# Substitutions in an antibody Fv against a Sphingomonas DUF6894 protein

The starting design was an antibody Fv modelled against a DUF6894 family protein from Sphingomonas, possibly just one domain of it. All structures and binding outcomes here were computed, and none came from an assay.

Target: MSRYYFHREGAGDTSDPAGAELPDDGAVREWAKREALILGIEQIRQQGRLVLGSRVTVTDEDGAEVARVCVGDAIEVHE

Starting design: VH: EVQLVESGGGLVQPGGSLRLSCAASGFTSRIYIIHWVRQAPGKGLEWVASIFSFGYPTSYADSVKGRFTISADTSKNTAYLQMNSLRAEDTAVYYCARGLLYLDGGILYPLNLFDYWGQGTLVTVSS VL: DIQMTQSPSSLSASVGDRVTITCRASQSIDDKLAWYQQKPGKAPKLLIYSTDTLESGVPSRFSGSRSGTDFTLTISSLQPEDFATYYCQQGLTLPLTFGQGTKVEIK

Numbering runs sequentially along each chain. Binder residues are prefixed VH, and unprefixed residues belong to the target.

The design sat on its VH loops, with no contribution from VL. CDR-H3 lay along the stretch from Gly48 to Leu52, pairing backbones with Leu50 and Leu52. CDR-H2 covered Ile75 and the helix bearing Ile41, Ile44 and Arg45. In CDR-H1, VH Arg30 formed a salt bridge with Glu76, and VH Ile31 touched Val77.

Step 1 was VH F52L+G106S+L108M. VH Phe52 had touched Ile44, while VH Gly106 and VH Leu108 paired backbones with Leu52 and Leu50, respectively. Affinity was predicted to decrease. No reliable pose emerged, so contacts could not explain why.

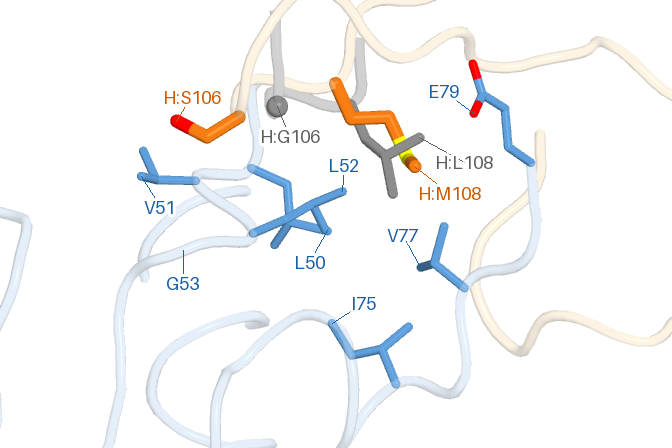
VH L108M+G106S near Leu50 and Leu52, with old side chains gray, new ones orange and target residues blue. Here and below, any dashes link polar atoms that lie close in one sampled model; the text counts only contacts that most of the models share.

Step 2 was VH G106E+L108V+Y109D+P110F. The first two positions made the backbone pairing, VH Tyr109 rested on Arg49, and VH Pro110 touched Gly48. The complex was predicted to form more readily, and all four substitutions were kept. The pairing survived, VH Glu106 hydrogen-bonded to the Gly53 backbone, and VH Asp109 formed a salt bridge with Arg49. VH Phe110 lay against Arg49 and Leu50 and bonded backbone to backbone with Gly48. Proline lacks an amide hydrogen, so replacing it plausibly extended the pairing, although no substitution was tested alone.

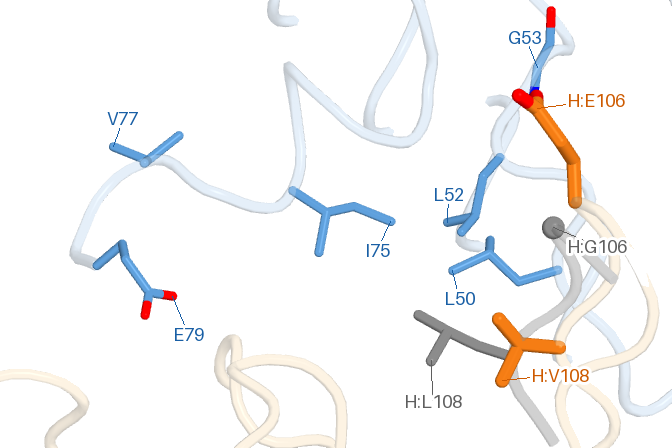
VH L108V+G106E near Leu50, Leu52 and Gly53.

Step 3 was VH F54D+E106L. VH Phe54 had touched Ile44 and Ile75, and VH Glu106 had bonded to Leu52 and Gly53. The variant lost much of its predicted affinity and had no dependable pose. Placing a charge among hydrophobic residues may have been costly.

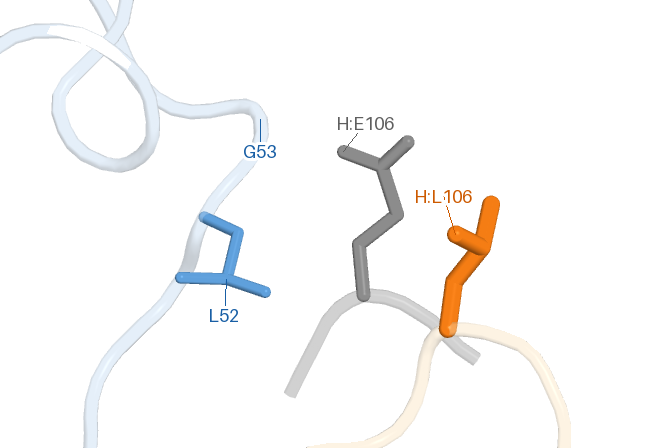
VH E106L near Leu52 and Gly53, overlaid on the earlier pose.

Step 4 was VH Y56Q+L103Y. VH Tyr56 had leaned on Leu37 and Ile41, while VH Leu103 had no stable contact. The target was predicted to be engaged far better than by the best design so far, and both were kept. VH Gln56 retained Ile41 and hydrogen-bonded to Arg45, VH Tyr103 reached Leu52, and VH Phe52 gained Leu50 and Ile75. Glutamine probably suited a spot that is partly hydrophobic and partly polar. The added packing may also have helped offset the loss of the VH Arg30 salt bridge.

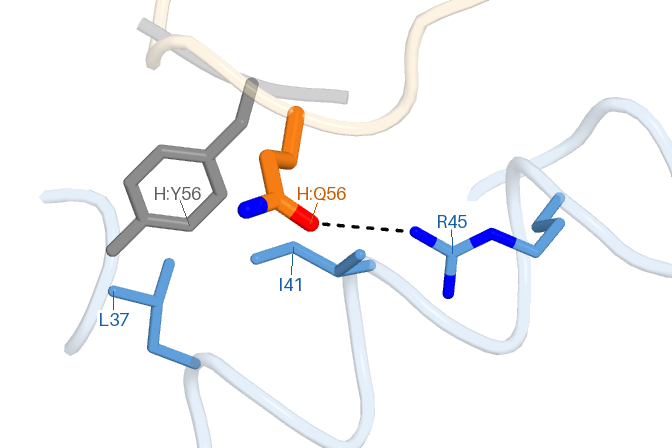
VH Y56Q near Leu37, Ile41 and Arg45.

Step 5 was VH F54T+T58I+Y103R. VH Phe54 had touched Ile75 and VH Tyr103 had touched Leu52, while VH Thr58 had no lasting contact. Predicted affinity increased, and all three were carried forward. VH Thr54 nestled against Leu37 and His78, bonding to the latter through its backbone, and VH Ser29 and VH Arg30 gained hydrogen bonds to Glu76. VH Ile58 stayed clear and VH Arg103 only grazed Leu52, so the smaller threonine may have been what let CDR-H1 settle.

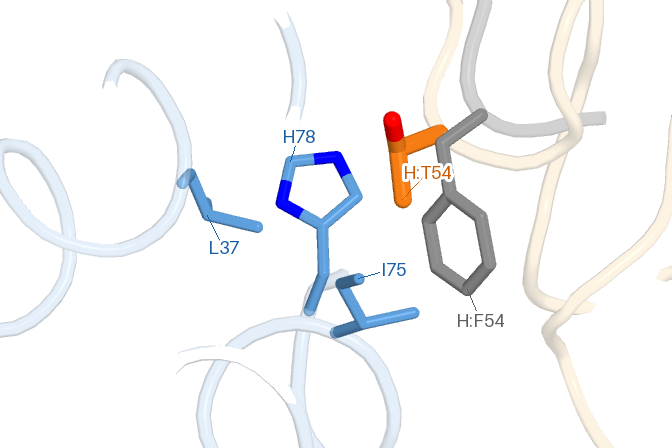
VH F54T near Leu37, Ile75 and His78.

Step 6 was VH E106T+D109I. VH Glu106 had paired with Leu52, and VH Asp109 had made the salt bridge with Arg49. The complex was expected to form far less readily. VH Thr106 preserved the backbone bond, but VH Ile109 only brushed Gly48 and Arg49, and CDR-H1 lost hydrogen bonds to Glu76 and His78. Losing the charge pair was a likely contributor.

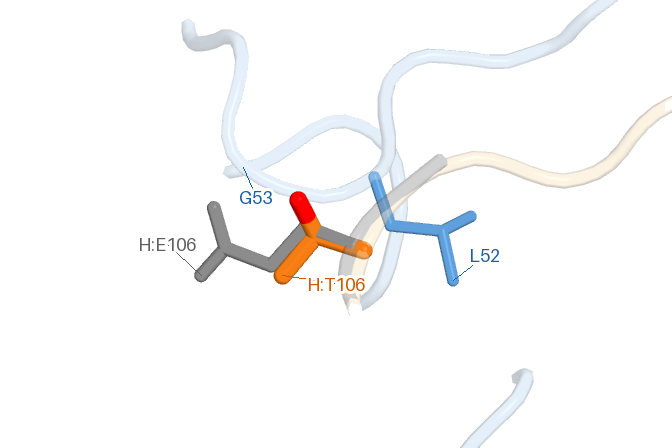
VH E106T near Leu52 and Gly53.

Step 7 was VH S29N+Q56R. VH Ser29 had bonded to Glu76, and VH Gln56 had touched Ile41 and bonded to Arg45. Predicted affinity fell sharply. The pose shifted, with VH Asn29 skimming Glu79 and VH Arg56 finding no stable partner, perhaps because Arg45 repelled it.

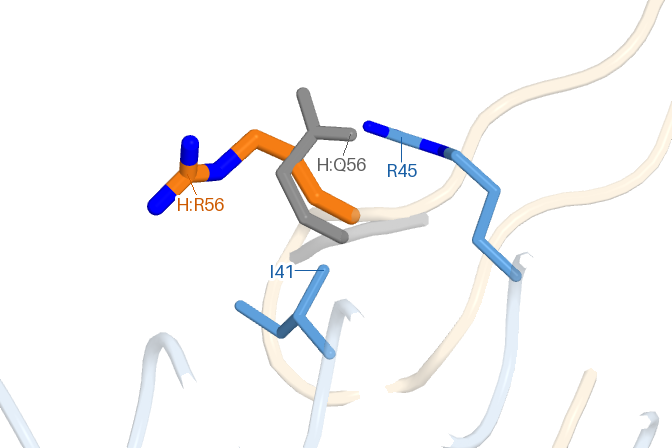
VH Q56R near Ile41 and Arg45.

Step 8 was VH R30Y+I33L. VH Arg30 had hydrogen-bonded to Glu76 and His78, whereas VH Ile33 had no regular contact. Modelled engagement was far worse than with the best design so far. In a shifted pose, VH Tyr30 lay on Val77 and VH Leu33 remained unengaged. Tyrosine presumably could not replace arginine's hydrogen bonds to the target backbone.

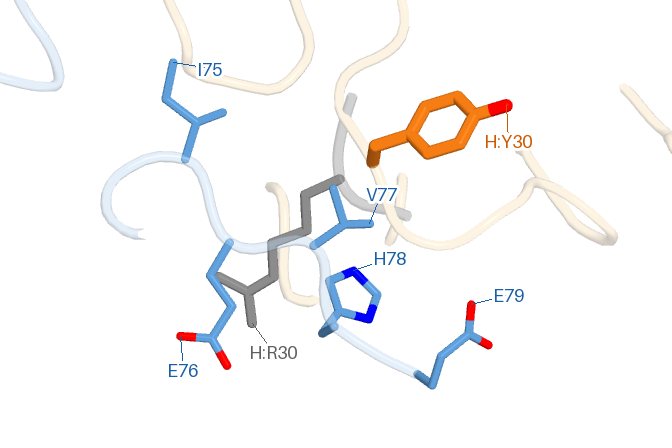
VH R30Y near Glu76, Val77 and His78.

Step 9 was VH R30V+I33V+T54N+V108G. VH Arg30 had held Glu76 and His78, VH Thr54 had touched Leu37 and His78, and VH Val108 had paired with Leu50 and touched Leu52. VH Ile33 had no partner. Affinity was predicted to drop steeply. With all three loops altered and no trustworthy pose, the cause remained unclear.

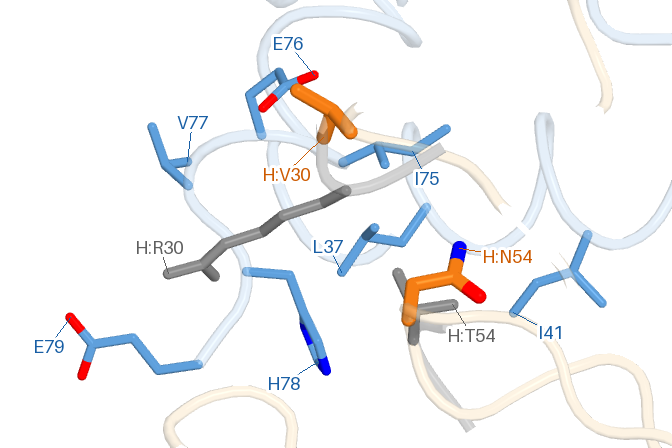
VH R30V+T54N near Leu37, Glu76 and His78, overlaid on the earlier pose.

Step 10 was VH F52T+E106S+F110M. VH Phe52 had covered Ile44, Leu50 and Ile75, VH Glu106 had paired with Leu52, and VH Phe110 had spanned Ile44 and Gly48 through Leu50. The complex was predicted to form much less readily. The backbone bonds at the substituted positions persisted, but VH Thr52 touched only Ile41, and VH Met110 lost Arg49 and Leu50. The broad rings had probably covered this hydrophobic patch better.

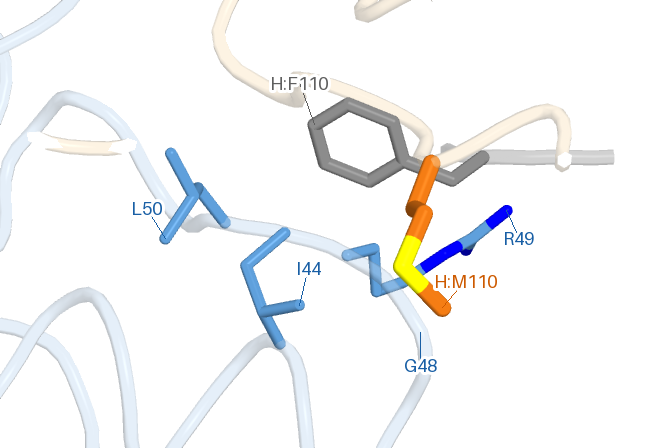
VH F110M near Ile44, Gly48, Arg49 and Leu50.

Step 11 was VH F52V+T54G+F110L, replacing the same two rings around Ile44 and Leu50, plus the threonine against Leu37 and His78. The variant's computed affinity was far lower. The pose moved, VH Val52 lay on the helix, VH Gly54 scarcely reached Ile41, and VH Leu110 kept only Gly48. Hydrophobicity without aromatic bulk seemed insufficient.

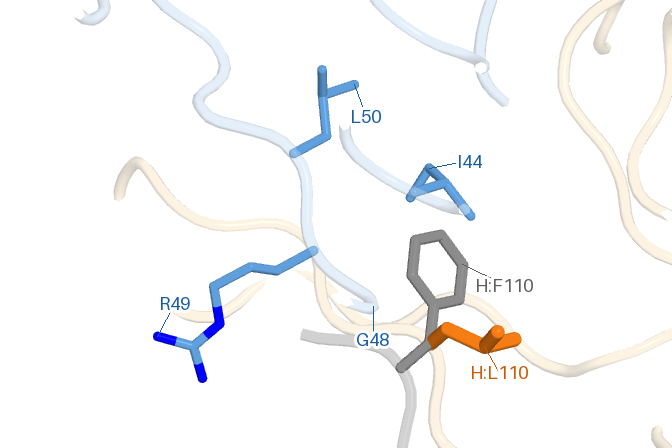
VH F110L near Ile44, Gly48, Arg49 and Leu50.

Step 12 was VH T54D+Q56I+V108I. These positions had contacted Leu37 and His78, Ile41 and Arg45, and Leu50 and Leu52, respectively. Predicted engagement was much poorer than with the best design so far. Both isoleucines packed against the target, but VH Ile56 lacked the Arg45 hydrogen bond, VH Asp54 hardly met Leu37, and CDR-H1 lost bonds to Glu76. Extra packing and new backbone bonds to Arg45 apparently did not compensate.

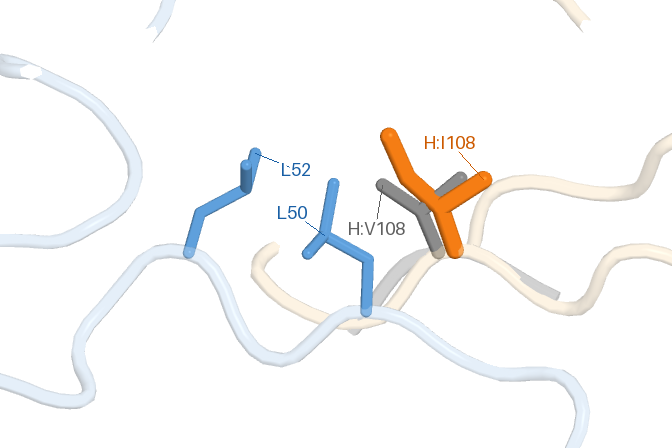
VH V108I near Leu50 and Leu52.

Step 13 was VH R30L+R103P+F110S. VH Arg30 had bonded to Glu76 and His78, VH Arg103 had grazed Leu52, and VH Phe110 had covered Ile44 and Gly48 through Leu50. Affinity was expected to decrease greatly. No credible pose resulted, though removing anchors in both CDR-H1 and CDR-H3 was a plausible cause.

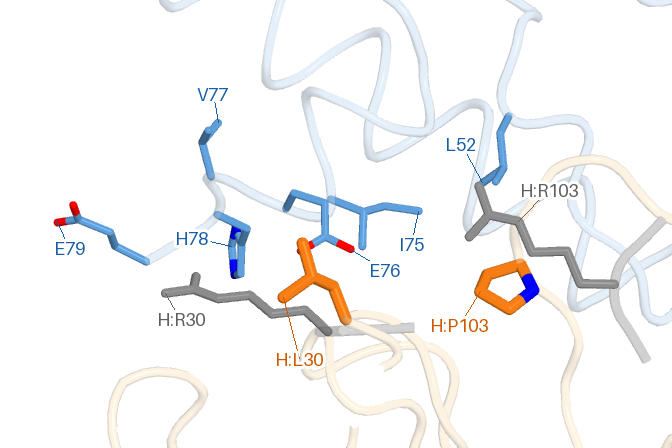
VH R30L+R103P near Leu52, Glu76 and His78, overlaid on the earlier pose.

Step 14 was VH I31F+I33L+F110Q. VH Ile31 had touched Leu52, VH Ile33 had been free, and VH Phe110 had sat against Ile44 and Gly48 through Leu50. The modelled complex formed far less readily. The binder adopted a different pose, with VH Phe31 on Leu37, VH Leu33 on Arg45 and VH Gln110 disengaged. Polar glutamine was probably a poor substitute for the ring.

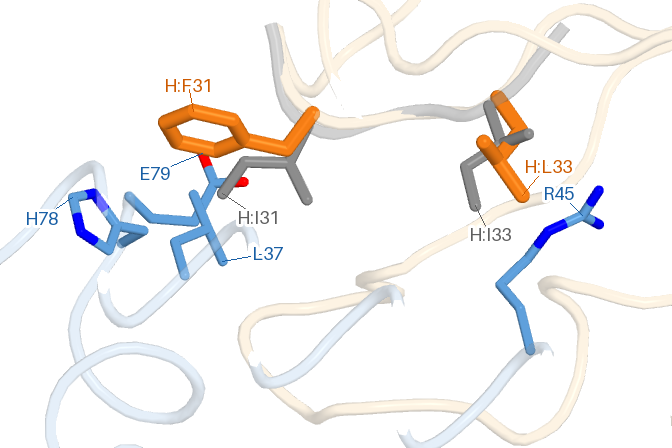
VH I31F+I33L near Leu37 and Arg45, with the old binder overlaid on the new pose.

Step 15 was VH I31L+Q56V+F110H. VH Ile31 had rested on Leu52, VH Gln56 had met Ile41 and Arg45, and VH Phe110 had filled the patch around Ile44 and Leu50. The variant lost a great deal of predicted affinity. Its pose was too uncertain to reveal why.

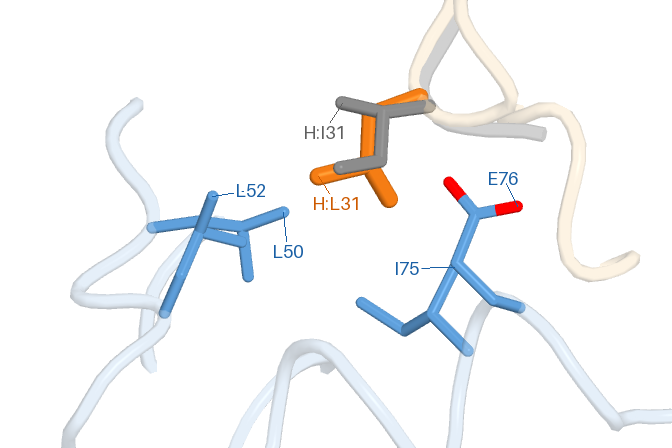
VH I31L near Leu50, Leu52 and Ile75, overlaid on the earlier pose.

Step 16 was VH S29E+T54N+V108S. VH Ser29 had bonded to Glu76, VH Thr54 had touched Leu37 and His78, and VH Val108 had met Leu50 and Leu52. The target was predicted to be engaged far worse than by the best design so far. No convincing pose was found, but glutamate beside Glu76 could have been repelled.

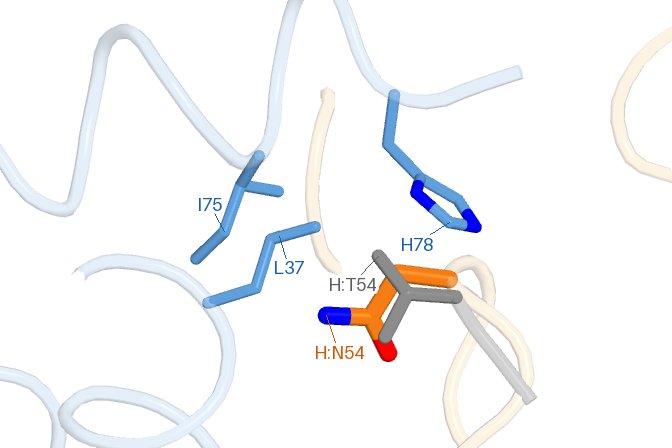
VH T54N near Leu37, Ile75 and His78, overlaid on the earlier pose.

The best design overall came from step 5 and carried VH F54T+Y56Q+T58I+L103R+G106E+L108V+Y109D+P110F. It had a confidently modelled interface and was predicted to bind far better than the start.

Final design: VH: EVQLVESGGGLVQPGGSLRLSCAASGFTSRIYIIHWVRQAPGKGLEWVASIFSTGQPISYADSVKGRFTISADTSKNTAYLQMNSLRAEDTAVYYCARGLLYRDGEIVDFLNLFDYWGQGTLVTVSS VL: DIQMTQSPSSLSASVGDRVTITCRASQSIDDKLAWYQQKPGKAPKLLIYSTDTLESGVPSRFSGSRSGTDFTLTISSLQPEDFATYYCQQGLTLPLTFGQGTKVEIK

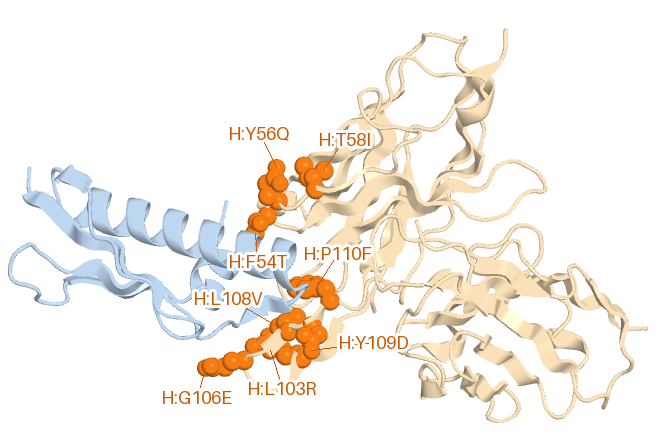
The final complex, with the target pale blue, the binder pale orange and substituted side chains as orange spheres.

Although substitutions were only tested in groups, the predictions favored a consistent arrangement. CDR-H3 paired its backbone with Gly48, Leu50 and Leu52, with glutamate at VH 106, compact valine at VH 108 and aspartate at VH 109 opposite Arg49. Phenylalanines at VH 52 and VH 110 covered Ile44 and Leu50. Small, uncharged threonine at VH 54 fitted against Leu37 and His78, while glutamine at VH 56 and proline at VH 57 met Ile41 and Arg45. Serine at VH 29 and arginine at VH 30 supplied hydrogen bonds around Glu76. The predictions argued against smaller or polar replacements for either phenylalanine, aspartate at VH 54, like charges facing Arg45 or Glu76, and hydrophobic residues in place of the polar partners of Arg45, Arg49 and Glu76.